# Mutating an antibody Fv against ThiS

The target is the bacterial sulfur carrier protein ThiS.

Target sequence: MRVKINDTETVFTGETLFELIKSQGLANRTGLAVAVNEIVISRAEWQFHALKEGDEILIIVPAQGG

Starting Fv, numbered sequentially along each chain: VH: QVQLLQGGAGLLKPSETLSLTCAVYGGSVSDFYWSWIRQPPGKGLEWIGEISLRGRTKYNPSLESRISISVDTSKNQVFLRVRFVTAADTAVYFCSGDGVLEDDGEALDIWGQGTMVTVSS VL: DIVMTQSPLSLPVTPGEPASISCRSSQSVQSLFGNNLLVWYLQKPGQAPHLLIYLASNRASGVPGRFSGSGSGTDFTLKISRVEVEDVGVYYCMQSLQAPKTFGQGTKLEIK

Predicted starting complex, target first:
């Protein structure tokens, strides 16, 4: 399916929001804010949220020091 | 600690169906994404395919429609089937898992011991 | 398919000396967020592979500190600062950016 991640068109071959986040190397990153079509999806719900063609995903990655 | 024990037939004739099992101990099959990897004798590793948390499969195009990967949660087992085998399918077959909540970029954390499969000529 | 190319394919070393293994991909394995989806495995003789390095540079649990991974995009390196006899085996890189997931050919590390 085709989705937008932070306005970048991306071909995604998985199913869930968690799979998309994991595919980007971000699954265990703390402090992420994630929205699909302007609706915030909590971390607990990522694995249950099915993505569809044309979804617009916003991922905000905090700039954190170690 | 999660451990994997592999089983299934090791010697096949051409055109038979290869059936392998991977039993999961010390954890739940539902906590991992599962992959099958094979290694022909003396050669490198080849990714066969995977099954996601929700049962979606992805297969290596080189093996196309001959492959079936499935999970049985009641038996806590993962399965591989390869139809219409030939001598080219002779290899050690590994089941492997990636924890569903691990941020490892889909790295394979746990591996079974491997099952040698020989397809006669 | 993303082709992974390792060099050297055979690496004889003397214990206590460093070792370095190269892995190159035919296209970038970097995610949109700059994460390198590159994994290193070691297959010791007679064993299944085991995880060494994930996301190009992070050591897996229990992996000795003498192992380090580096690189970005298409060029990656695994280094062993001081080779020990238990390090013998075949080292594989794997990209996990896209299916089919693909491995390098392997680098056989041997004690000379």
């Amino acid at each position: 399916m085709r989705v937008k991640i932070n306005d970048t068109e991306t071909v995604f071959t998985g199913e869930t929001l968690f799979e998309l986040i994991k595919s980007q190397g971000l699954a265990n990153r703390t402090g992420l804010a994630v929205a699909v079509n302007e609706i915030v999806i909590s971390r607990a719900e990522w694995q249950f949220h099915a993505l569809k063609e044309g979804d617009e995903i916003l991922i905000i990655v905090p700039a954190q020091g170690g | 600690q999660v451990q994997l024990l592999q089983g299934g037939a090791g010697l096949l004739k051409p055109s038979e169906t290869l059936s392998l099992t991977c039993a999961v101990y010390g954890g739940s099959v539902s906590d991992f994404y599962w992959s099958w990897i094979r290694q022909p004798p003396g050669k490198g590793l080849e990714w066969i395919g995977e099954i996601s948390l929700r049962g979606r499969t992805k297969y290596n195009p080189s093996l196309e429609s001959r492959i079936s990967i499935s999970v049985d949660t009641s038996k806590n087992q993962v399965f591989l089937r390869v139809r219409f085998v030939t001598a080219a399918d002779t290899a050690v077959y590994f089941c492997s898992g990636d924890g569903v909540l691990e941020d490892d970029g889909e790295a394979l954390d746990i591996w079974g011991q491997g099952t040698m499969v020989t397809v006669s000529s | 398919d993303i082709v992974m190319t390792q060099s050297p394919l055979s690496l004889p070393v003397t214990p206590g000396e460093p070792a370095s293994i190269s892995c190159r991909s035919s296209q970038s394995v970097q995610s949109l967020f700059g994460n390198n989806l590159l994994v290193w495995y070691l297959q010791k003789p007679g064993q299944a592979p085991h995880l060494l390095i994930y996301l190009a540079s992070n050591r897996a649990s229990g992996v000795p500190g003498r192992f380090s991974g580096s690189g970005s995009g298409t060029d990656f390196t695994l280094k062993i600062s001081r080779v020990e006899v238990e390090d013998v085996g075949v080292y594989y890189c794997m990209q996990s950016l896209q299916a089919p997931k693909t491995f390098g050919q392997g680098t056989k590390l041997e004690i000379k």

All structures and binding effects here are computed rather than measured, and they may be mistaken.

## Heavy-chain D98E/D104T and light-chain L32Y/N35G

Heavy-chain Asp98 and Asp104 both form salt bridges with target Lys22. Light-chain Leu32 rests against target Ile5 and Thr8, light-chain Asn35 against target Gly25, and both hydrogen-bond to target Gln24. The sequence containing these four mutations is predicted to bind more loosely. No reliable pose emerges, so contacts cannot explain the loss. The starting Fv remains the working design.

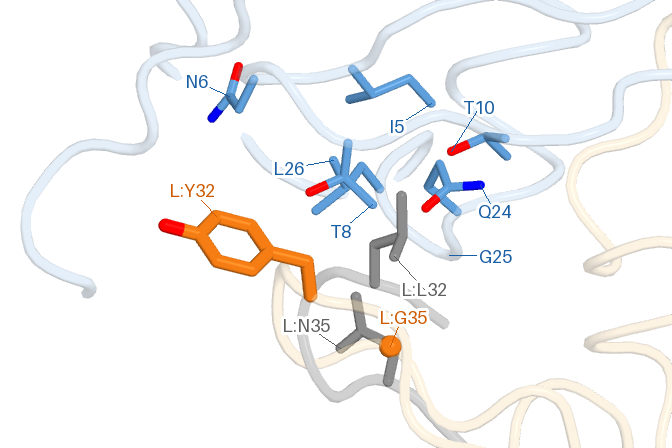
Light-chain L32Y/N35G near target Ile5, Thr8, Gln24 and Gly25, with old side chains gray, new ones orange and target residues blue. Only one of the repeated predictions is pictured each time, with dashes for its possible hydrogen bonds; the text goes by what most predictions agree on, which may be fewer bonds.

## Heavy-chain V100A and light-chain L32H

Heavy-chain Val100 grazes target Phe18, while light-chain Leu32 contacts target Ile5, Thr8 and Gln24. Modeling suggests that this pair greatly loosens binding, and it is discarded. The mutant cannot be placed with confidence. Both mutations remove aliphatic surface, which may contribute.

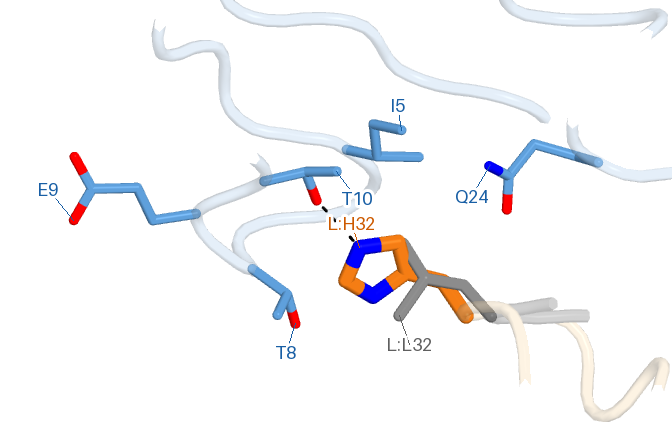
Light-chain L32H near target Ile5, Thr8 and Gln24.

## Heavy-chain G105L

Heavy-chain Gly105, in CDR-H3, makes only glancing contact with target Lys22. The prediction for G105L is improved binding, and the mutant becomes the working design.

The leucine itself only brushes target Asn28, but its neighbors shift. Heavy-chain Val100 replaces Leu101 against target Phe18, heavy-chain Asp104 replaces Asp103 against target Ala27, and target Lys22 trades a hydrogen bond with heavy-chain Glu102 for a salt bridge with heavy-chain Glu106. Replacing a flexible glycine probably favors a different loop shape.

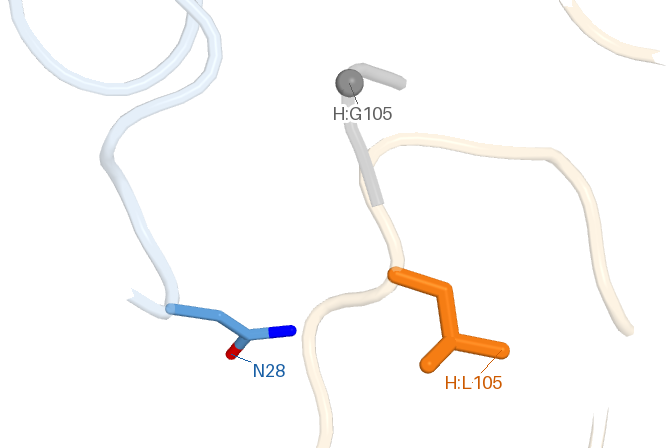
Heavy-chain G105L near target Asn28, with the old binder laid onto the new pose.

## Heavy-chain R56H and light-chain K101Y

Heavy-chain Arg56, in CDR-H2, lies against target Glu15; light-chain Lys101, in CDR-L3, has no lasting target contact. Once both mutations are introduced, the Fv is predicted to bind more tightly, and both are kept. The histidine covers target Gly14 as well as Glu15, and heavy-chain Glu106 gains a hydrogen bond to the backbone of target Leu26. A compact ring may suit the surface at the glycine, though the tyrosine, also without steady contact, could help indirectly.

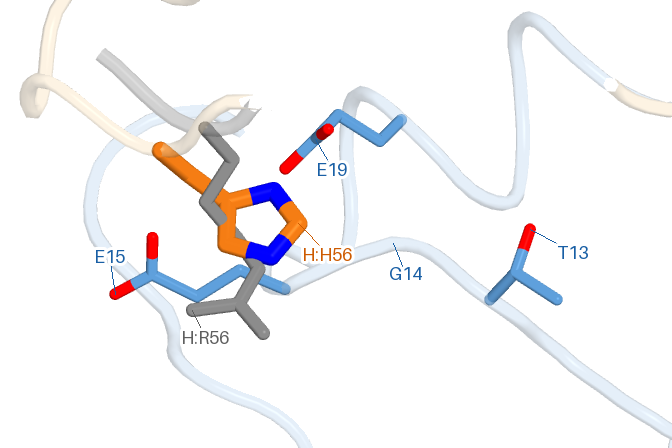
Heavy-chain R56H near target Gly14 and Glu15.

## Heavy-chain H56N

Heavy-chain His56 now lies across target Gly14 and Glu15. The sequence containing H56N is expected to bind with about the same tightness, so histidine stays. Asparagine loses target Gly14 but hydrogen-bonds to Glu15, while CDR-H3 adds contacts with target Phe18 and Asn28. The gains and losses seem to cancel.

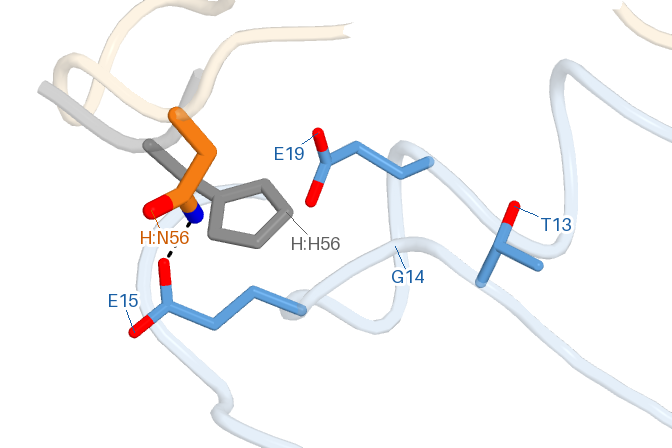
Heavy-chain H56N near target Gly14 and Glu15.

## Light-chain F33L/N35W

Light-chain Phe33, in CDR-L1, nestles among target Ile5, Asn6, Gln24, Leu26, Ile59 and Val61. Light-chain Asn35 hydrogen-bonds to the target backbone at Gln24 and Gly25. The model suggests that F33L/N35W loosens binding greatly, and neither mutation is kept. No dependable pose results. Leucine may underfill the largely hydrophobic patch, or tryptophan may crowd the backbone that asparagine held.

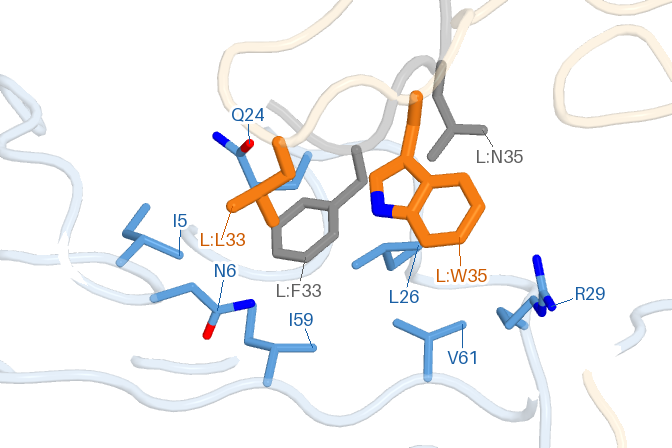
Light-chain F33L/N35W near target Ile5, Gln24, Leu26, Ile59 and Val61.

## Heavy-chain D98N/G99L/D104Y and light-chain L55G

Heavy-chain Asp98 and Asp104 pair with target Lys22, the latter also touching target Ala27. Heavy-chain Gly99 has no steady contact, and light-chain Leu55 grazes target Gly25. The model returns severely impaired binding, leaving the working design unchanged.

The asparagine still hydrogen-bonds to target Lys22, but the other three new residues make no stable contact, and heavy-chain Glu106 loses its hold on target Gly25 through Ala27. Removing two salt bridges to one lysine is a plausible cause, although the mutations are not separated.

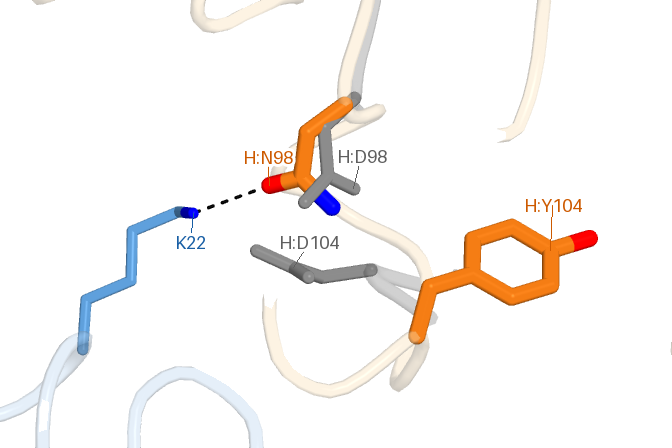
Heavy-chain D98N/D104Y near target Lys22, with the old binder laid onto the new pose.

## Heavy-chain Y33F and light-chain A99D

Heavy-chain Tyr33, in CDR-H1, sits against target Phe18 and Glu19; light-chain Ala99, in CDR-L3, has no consistent partner. With these mutations, the Fv becomes a tighter binder in the model, and both are carried forward.

The phenylalanine extends its packing to target Lys22, and the aspartate hydrogen-bonds to target Thr13. Either gain might outweigh two losses: the salt bridge from heavy-chain Arg54 to target Glu15, and the packing of heavy-chain Glu106 against target Lys22.

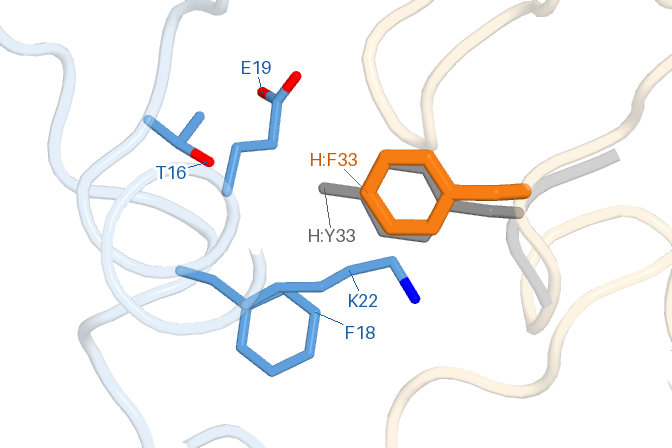
Heavy-chain Y33F near target Phe18, Glu19 and Lys22.

## Light-chain S31I

Light-chain Ser31 touches target Gln24 and hydrogen-bonds to its backbone. The sequence containing S31I is predicted to bind far more loosely and is set aside. Isoleucine keeps the packing but has no hydroxyl for the bond. Light-chain Leu32 also loses its hydrogen bond to target Gln24, and light-chain Asn35 its packing against target Gly25, suggesting that the small serine positions much of CDR-L1.

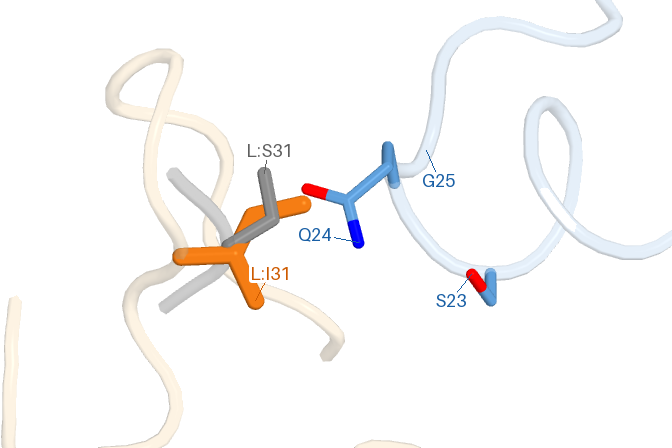
Light-chain S31I near target Ser23, Gln24 and Gly25.

## Heavy-chain A107P

Heavy-chain Ala107, in CDR-H3, makes no persistent target contact. The modeled complex suggests that A107P leaves binding essentially unchanged, so the working design keeps alanine. Proline merely skims target Asn28, probably too lightly to matter.

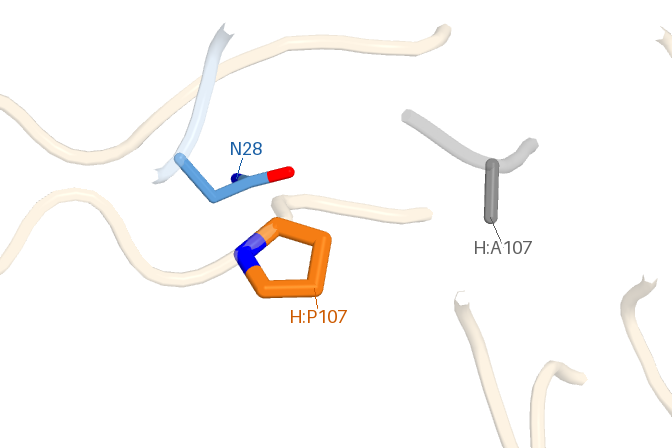
Heavy-chain A107P near target Asn28, with the old binder laid onto the new pose.

## Heavy-chain L53F and light-chain S31E

Heavy-chain Leu53 brushes target Gln47, and light-chain Ser31 bonds to the backbone of target Gln24. The computed result is greatly impaired binding, and the pair is dropped. The phenylalanine gains packing against target Phe18 and Gln47, but the glutamate touches target Gln24 without a hydrogen bond. Because S31I loses the same bond, the light-chain mutation is the likelier cause.

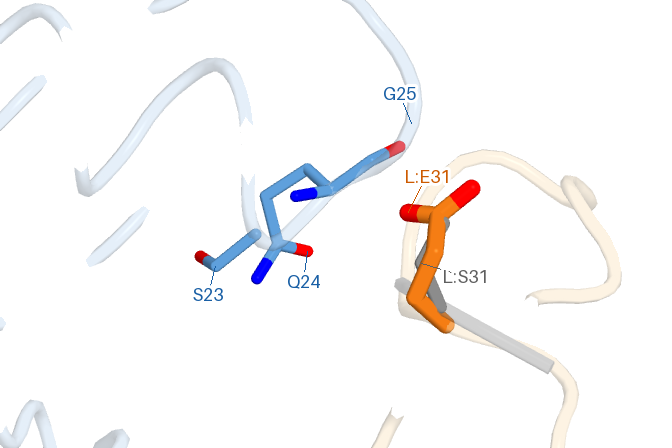
Light-chain S31E near target Ser23, Gln24 and Gly25.

## Heavy-chain F33H

Heavy-chain Phe33 spans target Phe18, Glu19 and Lys22. Once F33H is introduced, the Fv is predicted to be a weaker binder, so phenylalanine stays. Histidine retains only target Glu19. The smaller, more polar ring presumably matches the target's aromatic ring and lysine methylenes less well.

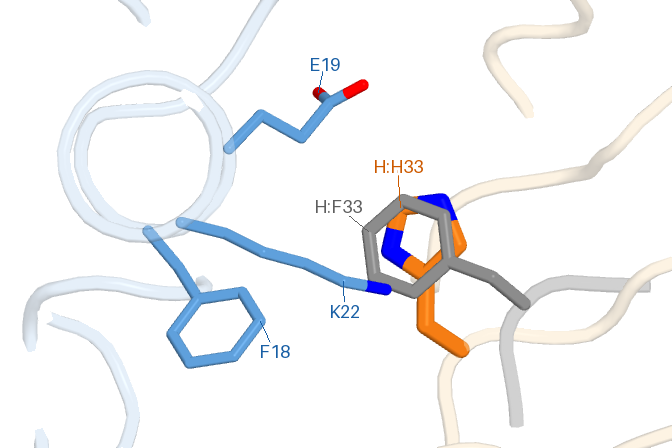
Heavy-chain F33H near target Phe18, Glu19 and Lys22.

## Heavy-chain L101N/A107P and light-chain N58T/L97F

Heavy-chain Leu101 grazes target Gln47, and light-chain Leu97 grazes target Ser23. Heavy-chain Ala107 and light-chain Asn58 have no steady partners. The sequence containing all four mutations is predicted to bind more tightly and becomes the working design.

Among the new residues, only proline reaches the target, lightly, at Asn28. Elsewhere, heavy-chain Glu102 gains a salt bridge with target Arg43, while light-chain Leu37 leaves target Gly25. The benefit may come from repositioning CDR-H3, but no single mutation can be credited.

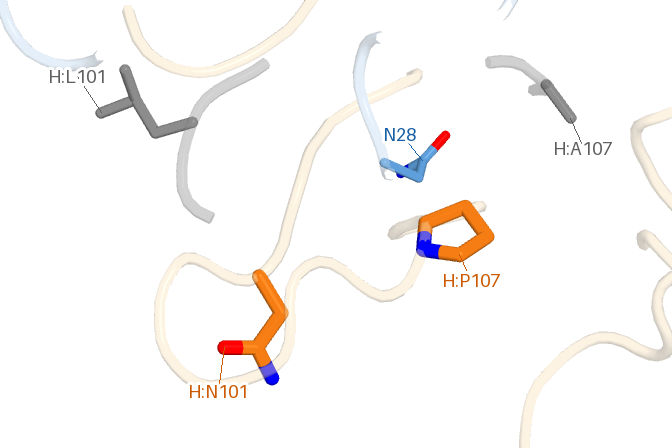
Heavy-chain L101N/A107P near target Asn28, with the old binder laid onto the new pose.

## Light-chain L32V

Light-chain Leu32 leans on target Ile5 and Thr8 and makes a backbone hydrogen bond to target Gln24. The modeled complex suggests that L32V loosens binding, and leucine is retained. Valine keeps only target Thr8, and light-chain Asn35 loses its bond to target Gly25. The shorter, β-branched side chain apparently lacks reach and unsettles the loop.

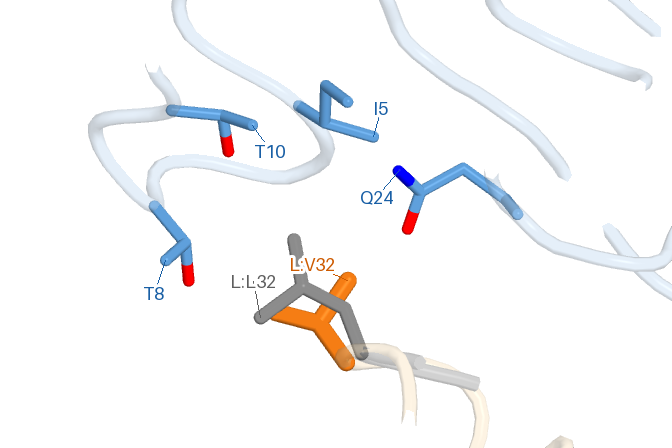
Light-chain L32V near target Ile5, Thr8 and Gln24.

## Heavy-chain V100I/L105D

Heavy-chain Val100 lightly touches target Phe18, Ala27, Asn28 and Arg43. Heavy-chain Leu105 by now lies against target Asn28, Thr30 and Arg43, with a backbone hydrogen bond to Asn28. The model reports impaired binding, and neither mutation is adopted. Isoleucine settles against target Phe18, but aspartate only skims target Asn28 and Thr30 and forms no salt bridge with Arg43. Heavy-chain Glu102 also loses its bridge to that arginine. Bulk at heavy-chain position 105 seems more useful than negative charge.

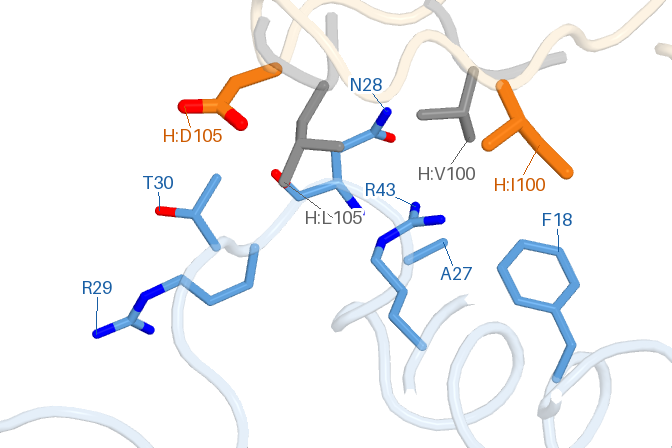
Heavy-chain V100I/L105D near target Phe18, Asn28, Thr30 and Arg43.

## Heavy-chain S30N/S52R/L105H and light-chain L32Y

Heavy-chain Ser30 grazes target Gln47, heavy-chain Ser52 meets target Glu19, and heavy-chain Leu105 covers target Asn28, Thr30 and Arg43. Light-chain Leu32 contacts target Ile5, Thr8 and Gln24. Once mutated, the Fv is expected to be a much weaker binder, so the working design stands.

The asparagine has no steady contact, but the arginine adds a salt bridge to target Glu19, and the histidine preserves leucine's contacts while hydrogen-bonding to target Arg43. The tyrosine shifts from target Ile5 to Asn6 and loses the Gln24 bond, and heavy-chain Arg54 leaves target Gln47 and Phe48. These losses may outweigh the added polar contacts.

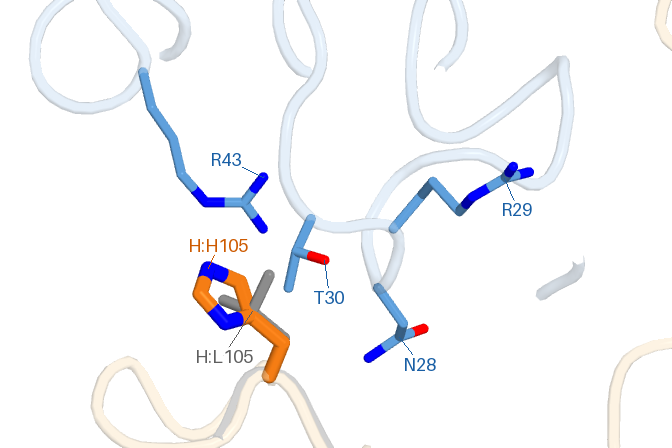
Heavy-chain L105H near target Asn28, Thr30 and Arg43.

## Heavy-chain P107D and light-chain F33I/Y54W/L55G

Heavy-chain Pro107 and light-chain framework residue Tyr54 both brush target Asn28. Light-chain Phe33 occupies its hydrophobic patch, and light-chain Leu55 rests on target Gly25. The prediction is greatly impaired binding, and the mutant is discarded.

Tryptophan presses against target Asn28, but the aspartate and glycine have no lasting contacts. Isoleucine holds target Gln24 and Leu26 while losing Ile5, Asn6, Ile59 and Val61. Together with the F33L/N35W result, this suggests that the patch needs a large ring, though neither mutant isolates that position.

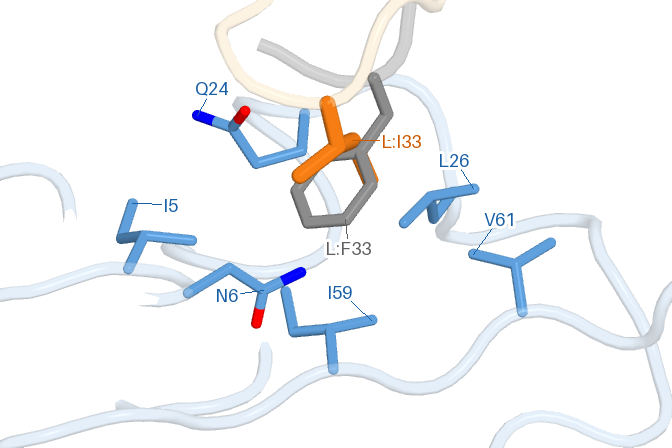
Light-chain F33I near target Ile5, Asn6, Gln24, Leu26, Ile59 and Val61.

## The resulting design and what ThiS favors

The best design carries heavy-chain Y33F/R56H/L101N/G105L/A107P and light-chain N58T/L97F/A99D/K101Y. It is predicted to bind far more tightly than the starting Fv, through a confidently modeled interface.

Final sequence: VH: QVQLLQGGAGLLKPSETLSLTCAVYGGSVSDFFWSWIRQPPGKGLEWIGEISLRGHTKYNPSLESRISISVDTSKNQVFLRVRFVTAADTAVYFCSGDGVNEDDLEPLDIWGQGTMVTVSS VL: DIVMTQSPLSLPVTPGEPASISCRSSQSVQSLFGNNLLVWYLQKPGQAPHLLIYLASTRASGVPGRFSGSGSGTDFTLKISRVEVEDVGVYYCMQSFQDPYTFGQGTKLEIK

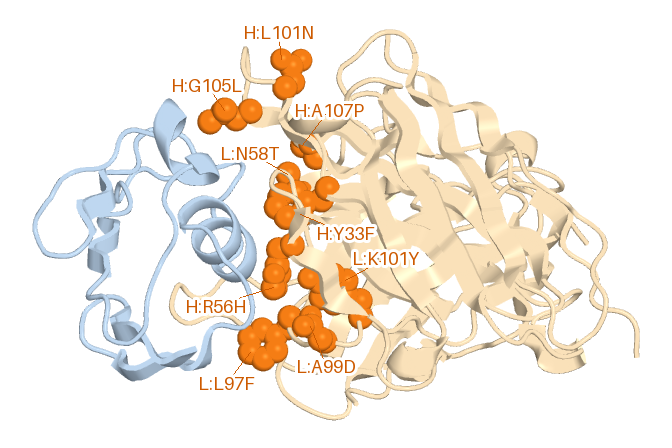
The final complex, with ThiS pale blue, the Fv pale orange and side chains that differ from the start as orange spheres.

On the light chain, the predictions favor preserving CDR-L1. Ser31 and Asn35 supply small polar groups to the target backbone at Gln24 and Gly25, light-chain Leu32 reaches target Ile5, and light-chain Phe33 covers the patch around target Leu26, Ile59 and Val61.

On the heavy chain, they favor a nonpolar aromatic ring at position 33 against target Phe18, histidine or asparagine at 56 beside target Glu15, and a bulky residue such as leucine at 105 against target Asn28, Thr30 and Arg43. Acidic heavy-chain Asp98 and Glu102 complement target Lys22 and Arg43, while the rest of CDR-H2 adds contacts including target Thr13, Glu19 and Phe48.

The predictions disfavor removing the hydroxyl of light-chain Ser31, shortening light-chain Leu32 or replacing heavy-chain Phe33 with histidine. Less directly, combined mutants argue against shrinking light-chain Phe33, putting a ring at light-chain position 32, neutralizing the aspartates near target Lys22 or placing aspartate at heavy-chain position 105. In these models, extra contacts elsewhere do not make up for disturbing CDR-L1.